# Antibody recognition of a YCII-related domain-containing protein

The target was a YCII-related domain-containing protein from Cyclobacterium.

Target sequence: MKKYLAIYFGGATDSEKSTPMDENLQKEFMDAWAKWAVNHKDSVVDFGCPLGRAKSVNQYGVGDKENKMIAYSIVHAESHEQAASIFIEHPHLNLHSHNSIEIIKMRHLPEMD

Starting antibody Fv, with heavy (HC) and light (LC) chains each numbered sequentially: VH: DVQLQESGPSLVKPSQTLSLTCSVTGDSPIFGRWSWIRKFPGNRLEYMGFVALRIPPQYNPSLKSRISITRDTSKNQYYLDLNSVTTEDTATYYCANLSEGYWGQGTLVTVSA VL: DIVLTQSPATLSVTPGNSVSLSCRASQSIGIFLHWYQQKSHESPRLLIKYASQLLSGIPSRFSGSGSGTDFTLSINSVETEDFGMYFCQQYGGSNYTFGGGTKLEIK

In silico complex, binder last:
Amino acid sequence: MKKYLAIYFGGATDSEKSTPMDENLQKEFMDAWAKWAVNHKDSVVDFGCPLGRAKSVNQYGVGDKENKMIAYSIVHAESHEQAASIFIEHPHLNLHSHNSIEIIKMRHLPEMD
Amino acid sequence: DVQLQESGPSLVKPSQTLSLTCSVTGDSPIFGRWSWIRKFPGNRLEYMGFVALRIPPQYNPSLKSRISITRDTSKNQYYLDLNSVTTEDTATYYCANLSEGYWGQGTLVTVSA
Amino acid sequence: DIVLTQSPATLSVTPGNSVSLSCRASQSIGIFLHWYQQKSHESPRLLIKYASQLLSGIPSRFSGSGSGTDFTLSINSVETEDFGMYFCQQYGGSNYTFGGGTKLEIK
């Protein structure tokens, strides 16, 4: 089996955001995410976590960076399509119309002893 | 357990609006996708569309001009409205959550003068 | 739309024998095909997801195979409870489509 990195993207602009989730709705969303994880427990390598704001490092130094990556997970699957199938109808995709999940094959590194 | 039950008229006249209700009981996923599917005489199945909590509904393009799928979260109910019906809309109508495998019993709607 | 063609339309079998049901897609759909069973006066029942993943609670005599355009549902040693309609469904994009069905009946 190969490992795949799933990156969760928030797609809404500020003008496209409809209504902030209240406390009860946030709990229901987290419960839906947890149910998804339990349903796929044999495939999930790392449930992942939410991601905060980023620092950017380049040849000119260190700065703050805003990006749309809001969480990650790592899964095992026999193929890229099977890895993607794990995330079809994930609760994240029903939270906002421009939310997306990108599933990226984690390539094997050369042997490093 | 989650149970789905369709309700509404069994007979609708041509040119009128077909309106159906799906009532959901049990611990249903609030962030799921709730779909309508119909089965024509002769066993042909047609996916009609879905509604979810925080994203716009999505519809089969062939129905887009006359279909509306809506929800009332407080009642845990999902609604199908199909405008300007003809006898070709005679079918058994199902509500479903396809990812969880939940289906209603289906309700036969006949469109006849 | 992606057209799913199921064959044969009707399959007569004696219980205990094995059968294979075919579903062919008009274009490649990868593994994104589901199989349903529908018995008389019942709603559809999901058997297999993503071409080959057998759902929990479905008997192990059911199996699915294929990818791309050609898919097969196999039932090893058919039992009397297996008779009914079988549908394939492509599960991609916003416009899902179903095959026309195969009726599995007692010979």

All structures were computed, and every change in binding reflects a model's assessment of the interface rather than a measurement.

## HC Phe31 to Arg, HC Glu100 to Trp

The first step put arginine in place of HC Phe31, which lay against target Leu25, Glu28, Phe29 and Leu95, and tryptophan in place of HC Glu100, which had no steady contact. Predicted affinity decreased, and the starting design remained the parent.

The tryptophan reached target Asn39, but the arginine touched only Ala32. A charged group probably suited this largely hydrophobic patch poorly.

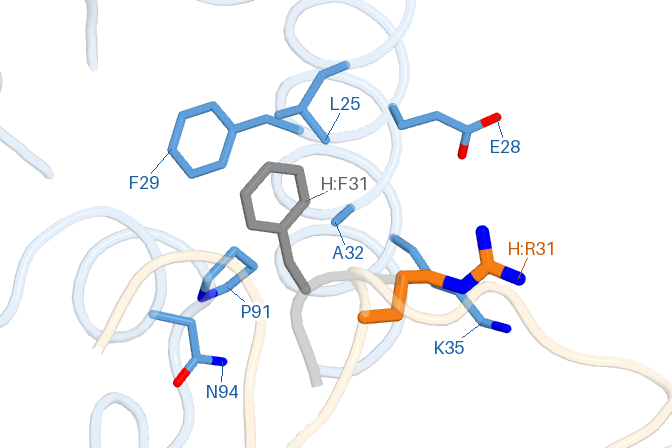
Arginine (orange) in place of HC Phe31 (gray), with target residues in blue, including Leu25, Phe29 and Ala32. Here and below, any dashes link polar atoms that lie close in one sampled model; the text follows the consensus of the predictions, so the two can differ.

## HC Arg54 to Leu, HC Ser99 to Tyr

Leucine went in place of HC Arg54, which touched target Met21, Leu25 and Leu95, and tyrosine in place of HC Ser99, which hydrogen-bonded to target Glu89. In the model this looked like an improvement, and it became the parent.

The leucine retained target Leu25 and Leu95, while the tyrosine covered Ile88 and Glu89. Added nonpolar contact may have outweighed the hydrogen bonds lost at both positions.

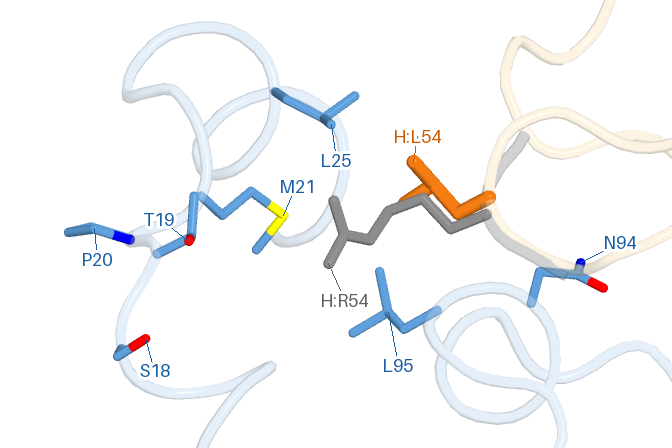
Leucine in place of HC Arg54, near target Met21, Leu25 and Leu95.

## HC Arg33 to Lys, HC Leu53 to Ile

This step tried lysine in place of HC Arg33, a hydrogen-bond partner of target Asn94, and isoleucine in place of HC Leu53, which grazed target Leu25. The pair seemed to hurt predicted binding and was dropped.

The isoleucine sat more firmly on target Leu25, but the lysine lost the bond to Asn94, perhaps for want of arginine's reach.

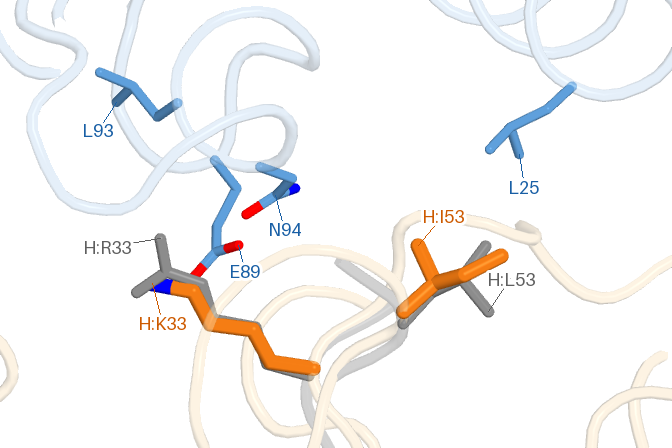
Lysine in place of HC Arg33 and isoleucine in place of HC Leu53, near target Leu25 and Asn94.

## HC Phe31 to Ile, HC Arg33 to Ala

Isoleucine was put in place of HC Phe31, on the patch around target Leu25 and Phe29, and alanine in place of HC Arg33, bonded to target Asn94. The variant gave a large loss of predicted affinity, and the parent stood.

The model could not place the antibody reliably. Shrinking two neighboring anchors together probably removed too much support.

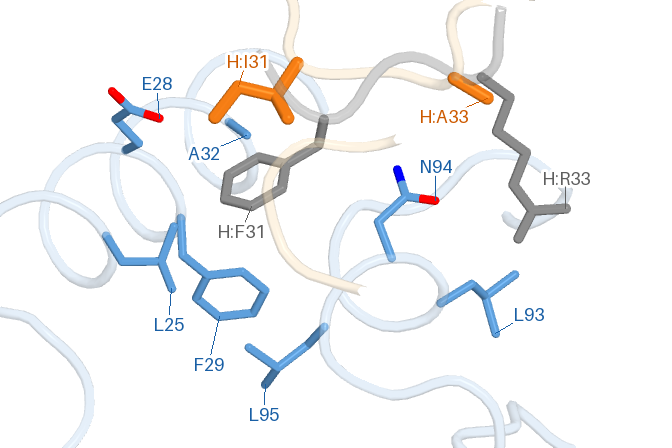
Isoleucine in place of HC Phe31 and alanine in place of HC Arg33, near target Phe29 and Asn94.

## HC Leu54 to Asp, HC Tyr99 to Phe

Aspartate came in place of HC Leu54, which rested on target Leu25 and Leu95, and phenylalanine in place of HC Tyr99, which covered target Ile88 and Glu89. Relative to the parent, predicted affinity fell sharply, and neither change was kept.

No dependable complex emerged. A carboxylate beside two leucines was plausibly costly, although the missing hydroxyl may also have mattered.

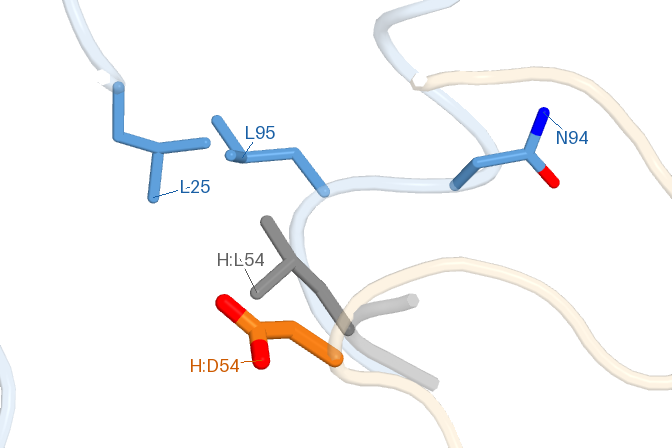
Aspartate in place of HC Leu54, near target Leu25 and Leu95.

## HC Arg33 to Pro, HC Ile55 to Glu, LC Phe32 to Tyr, LC Tyr50 to Lys

Proline went in place of HC Arg33, bonded to target Asn94, and glutamate in place of HC Ile55, against target Asn94, His96 and Ser97. Tyrosine in place of LC Phe32 and lysine in place of LC Tyr50 altered two rings on target Ser85 and Ile88. The prediction looked like a long step backward, and the set was discarded.

The binding geometry became uncertain, so no single change could be blamed.

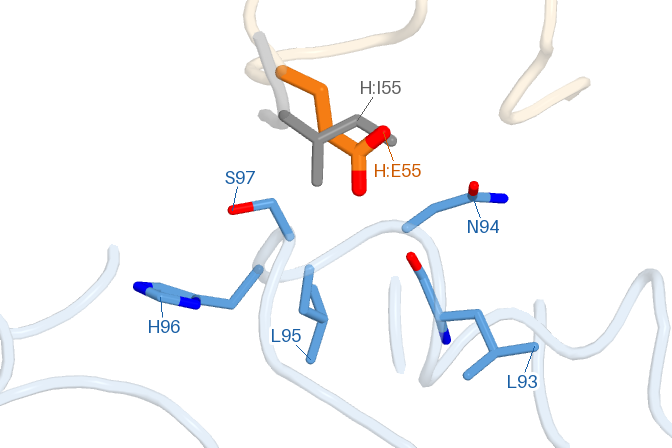
Glutamate in place of HC Ile55, overlaid on the parent's pose near target Asn94, His96 and Ser97.

## LC Gly30 to Asn, LC Tyr50 to Phe

This step placed asparagine in place of LC Gly30, which brushed target Glu81, and phenylalanine in place of LC Tyr50, on target Ser85 and Ile88. Modelled binding seemed to suffer, so the parent stayed.

The phenylalanine kept both contacts and the asparagine met target Glu81. However, LC Ile31 lost its backbone hydrogen bond to that glutamate and LC Phe32 lost contact with it, suggesting a shifted loop.

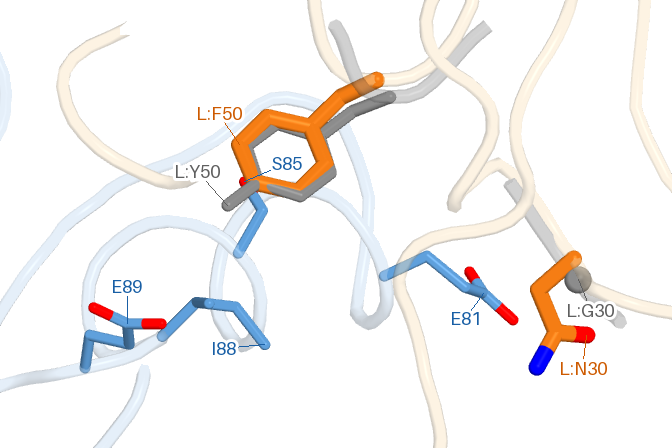
Asparagine in place of LC Gly30 and phenylalanine in place of LC Tyr50, near target Glu81, Ser85 and Ile88.

## HC Pro29 to Asn, HC Glu100 to Tyr, LC Phe32 to Tyr, LC Tyr96 to Arg

Three changes fell on residues without steady contacts: asparagine in place of HC Pro29, tyrosine in place of HC Glu100 and arginine in place of LC Tyr96. The fourth was tyrosine in place of LC Phe32, on target Glu81, Ser85 and Ile88. The result was a predicted affinity gain and a new parent.

LC Arg96 formed a salt bridge with target Glu89, and LC Tyr32 hydrogen-bonded to the target's Glu81 backbone. HC Tyr100 met target Lys35, while HC Asn29 grazed target Ala32. Any of these could have contributed.

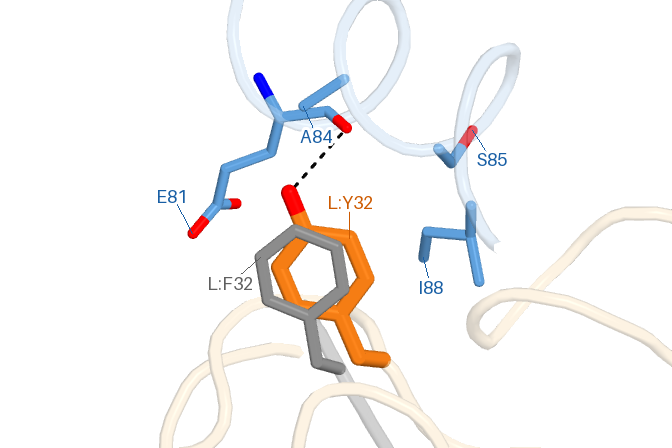
Tyrosine in place of LC Phe32, near target Glu81, Ser85 and Ile88.

## HC Ser28 to Tyr, HC Asn29 to Asp, HC Tyr100 to Glu, LC Tyr32 to Phe

Tyrosine went in place of the noncontacting HC Ser28, and aspartate in place of HC Asn29, near target Ala32. Glutamate in place of HC Tyr100 and phenylalanine in place of LC Tyr32 restored starting residues opposite target Lys35 and Glu81. Computed affinity dropped below that of the parent, which was retained.

The first two changes added no contacts. The reversions gave up the Lys35 contact and the hydroxyl's bond to Glu81, suggesting that the two tyrosines had been useful.

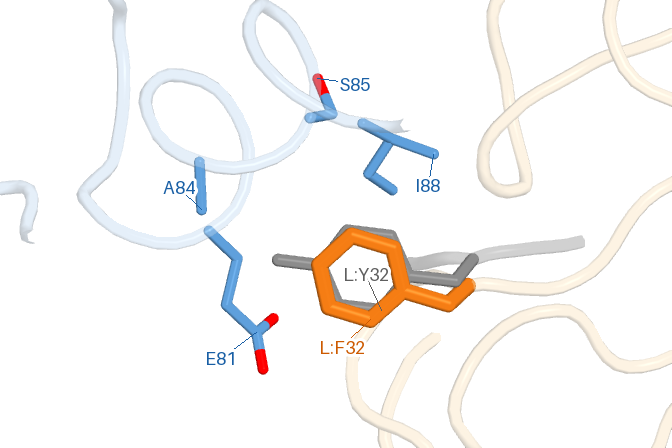
Phenylalanine in place of LC Tyr32, near target Glu81 and Ile88.

## HC Asp27 to Tyr; HC Leu54, HC Tyr100 and LC Ile31 to Pro

Tyrosine came in place of HC Asp27, which skimmed target Lys35. Proline came in place of HC Leu54, HC Tyr100 and LC Ile31, whose respective target partners included Leu95, Lys35 and Gln82. The mutant looked far worse in the model and was abandoned.

Its position on the target was unresolved. Proline restricts the backbone and lacks an amide hydrogen, so three loops may have been distorted at once.

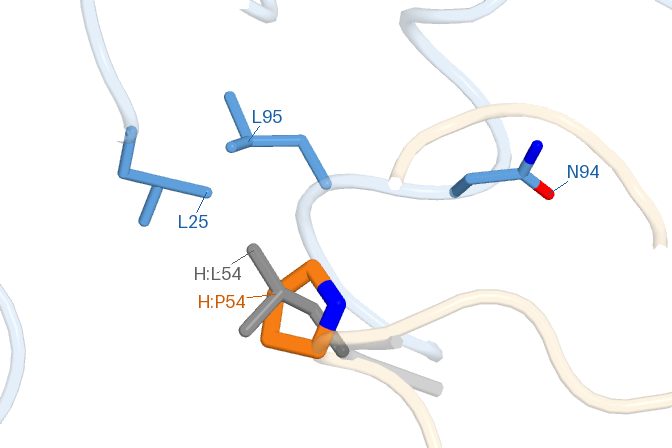
Proline in place of HC Leu54, near target Leu25 and Leu95.

## HC Leu54 to Arg, LC Gly93 to Thr

This step put arginine in place of HC Leu54, on target Leu25 and Leu95, and threonine in place of the noncontacting LC Gly93. The pair seemed to help predicted binding and was carried forward.

The threonine made no steady contact. The arginine kept both leucine contacts and hydrogen-bonded to the target backbone at Thr19 and Leu95, while HC Tyr99 gained bonds to target Asn39 and His40. This hinted that the earlier gain had owed more to HC Tyr99 than to HC Leu54.

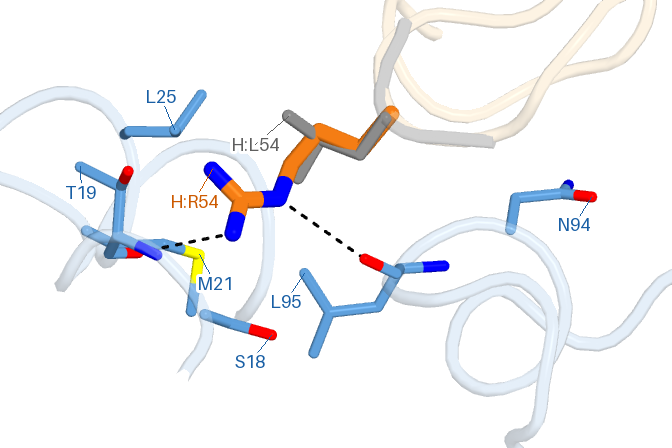
Arginine in place of HC Leu54, near target Thr19, Leu25 and Leu95.

## HC Ile55 to Arg, LC Gln53 to Ala

Arginine was tried in place of HC Ile55, against target Asn94, His96 and Ser97, with alanine in place of LC Gln53, which grazed target Ser85. Predicted affinity registered a loss, leaving the parent unchanged.

The arginine lost target His96 and the alanine made no lasting contact. Compact isoleucine probably fitted this target loop better than a long, charged chain.

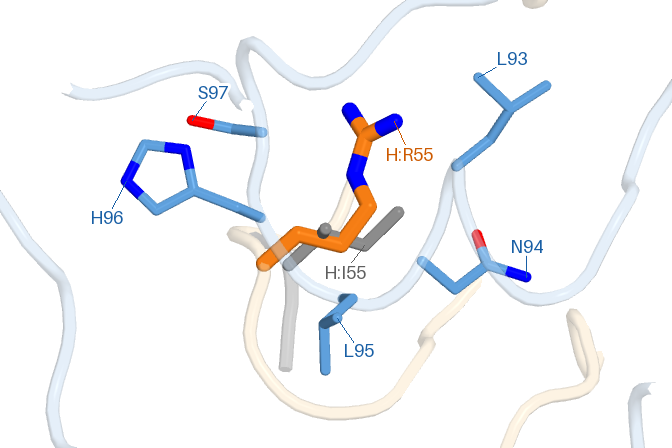
Arginine in place of HC Ile55, near target Asn94, His96 and Ser97.

## HC Ile30 to Leu, LC Gly30 to Ile

Leucine went in place of HC Ile30, on target Glu28, and isoleucine in place of LC Gly30, at the edge of target Glu81. Predicted affinity was roughly maintained, and the parent was kept.

Each new side chain lay against its glutamate, where differences in nonpolar shape apparently mattered little.

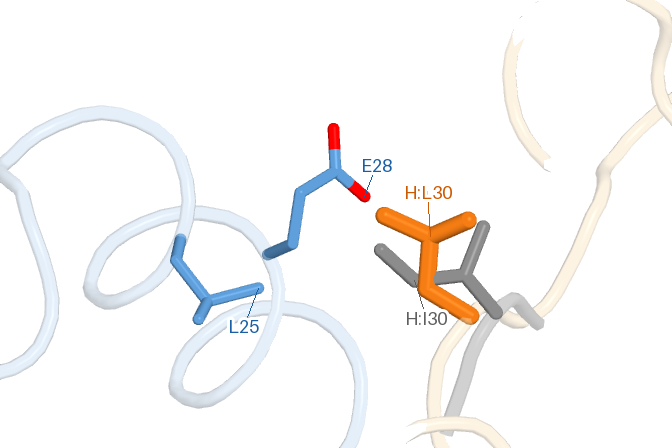
Leucine in place of HC Ile30, near target Leu25 and Glu28.

## HC Gly32 to Leu, HC Leu53 to Gly

This step put leucine in place of HC Gly32 and glycine in place of HC Leu53, residues only lightly touching target Asn94 and Leu25, respectively. The modelled variant looked like an advance and became the parent.

HC Leu32 rested on target Lys35, and HC Gly53 skimmed target Asn94. HC Asn29 and Ile30 gained hydrogen bonds to target Glu28, although HC Arg54 and Tyr99 each lost one elsewhere. Moving bulk between the loops may have reseated the first heavy-chain loop.

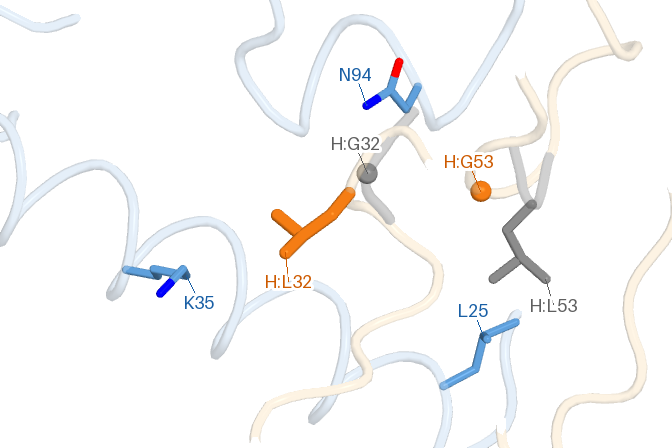
Leucine in place of HC Gly32 and glycine in place of HC Leu53, near target Leu25, Lys35 and Asn94.

## HC Arg33 to Trp, LC Tyr32 to Arg

Tryptophan came in place of HC Arg33, which touched target Glu89 and bonded to Asn94, and arginine in place of LC Tyr32, on target Glu81, Ser85 and Ile88. Predicted binding seemed badly hurt, and both changes were rejected.

The tryptophan added target Leu93 but lost the hydrogen bond. The arginine formed a salt bridge with target Glu81 but gave up Ser85 and the backbone bond. The new contacts apparently could not replace the old ones.

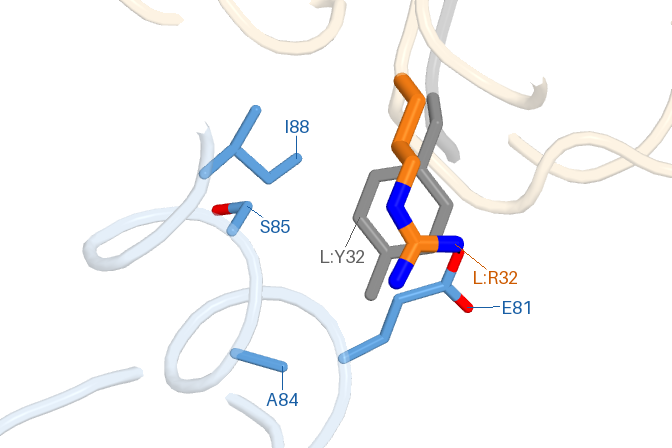
Arginine in place of LC Tyr32, near target Glu81, Ser85 and Ile88.

## HC Asn29 to Lys, LC Ile31 to Tyr

Lysine went in place of HC Asn29, which bonded to the target's Glu28 backbone and touched Ala32, and tyrosine in place of LC Ile31, on target Glu81 and Gln82. The computed outcome was an affinity loss, so the parent remained.

The lysine kept only a bond from its own backbone to target Glu28. The tyrosine lost target Gln82, and neighboring LC Tyr32 lost its bond to Glu81. Both sites may have preferred smaller residues.

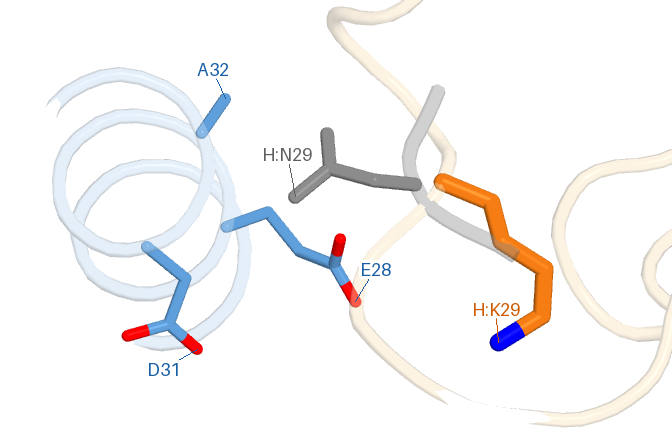
Lysine in place of HC Asn29, near target Glu28 and Ala32.

## HC Leu32 to Gly, HC Ala52 to Pro

This step put glycine in place of HC Leu32, on target Lys35, and proline in place of HC Ala52, on target Asn94. Against the parent, predicted affinity decreased steeply, and the pair was set aside.

The proline still touched target Asn94, but the glycine lost Lys35. HC Asn29, Tyr99 and Tyr100 also shed contacts, suggesting a disturbance across several loops.

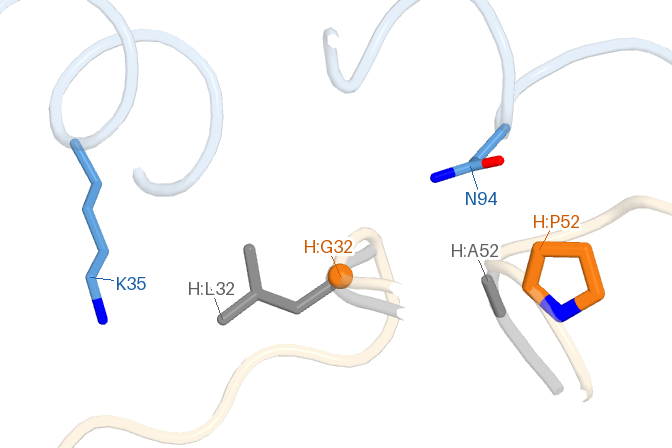
Glycine in place of HC Leu32 and proline in place of HC Ala52, near target Lys35 and Asn94.

## The resulting design

The best design was the parent that introduced HC Leu32 and Gly53, with a confidently modelled interface and predicted binding far better than the start. It also carried HC Asn29, Tyr99 and Tyr100, and LC Tyr32, Thr93 and Arg96.

Final sequence: VH: DVQLQESGPSLVKPSQTLSLTCSVTGDSNIFLRWSWIRKFPGNRLEYMGFVAGRIPPQYNPSLKSRISITRDTSKNQYYLDLNSVTTEDTATYYCANLYYGYWGQGTLVTVSA VL: DIVLTQSPATLSVTPGNSVSLSCRASQSIGIYLHWYQQKSHESPRLLIKYASQLLSGIPSRFSGSGSGTDFTLSINSVETEDFGMYFCQQYGTSNRTFGGGTKLEIK

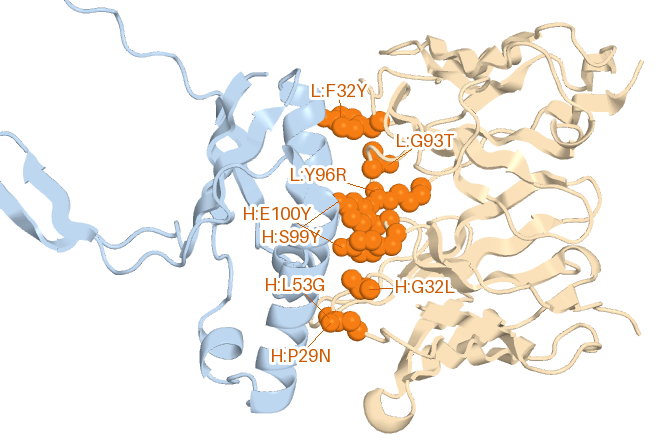
The final complex, with the target pale blue, the binder pale orange and side chains differing from the start as orange spheres.

## What the target asked of a binder

The predictions favored an aromatic ring at HC 31, against target Leu25, Phe29 and Leu95, and arginine at HC 33, bonded to target Asn94. Every variant that altered either fared worse, though always with other changes present. At HC 54, arginine combined nonpolar contact with backbone hydrogen bonding, and leucine was tolerated. Compact residues suited HC 29, HC 55 and LC 31, while leucine at HC 32 was favored together with glycine at HC 53.

Tyrosines at HC 99, HC 100, LC 32 and LC 50 supplied both rings and hydrogen bonds, the rings covering target Ile88 or Lys35. Target Glu89 was paired with LC Arg96, and target Lys35 with HC Asp27.

The predictions argued against charge in place of HC Phe31, HC Ile55 or the LC rings, against aspartate at HC 54, and against new prolines in the contact loops. Because changes always came in groups, these preferences remained inferences.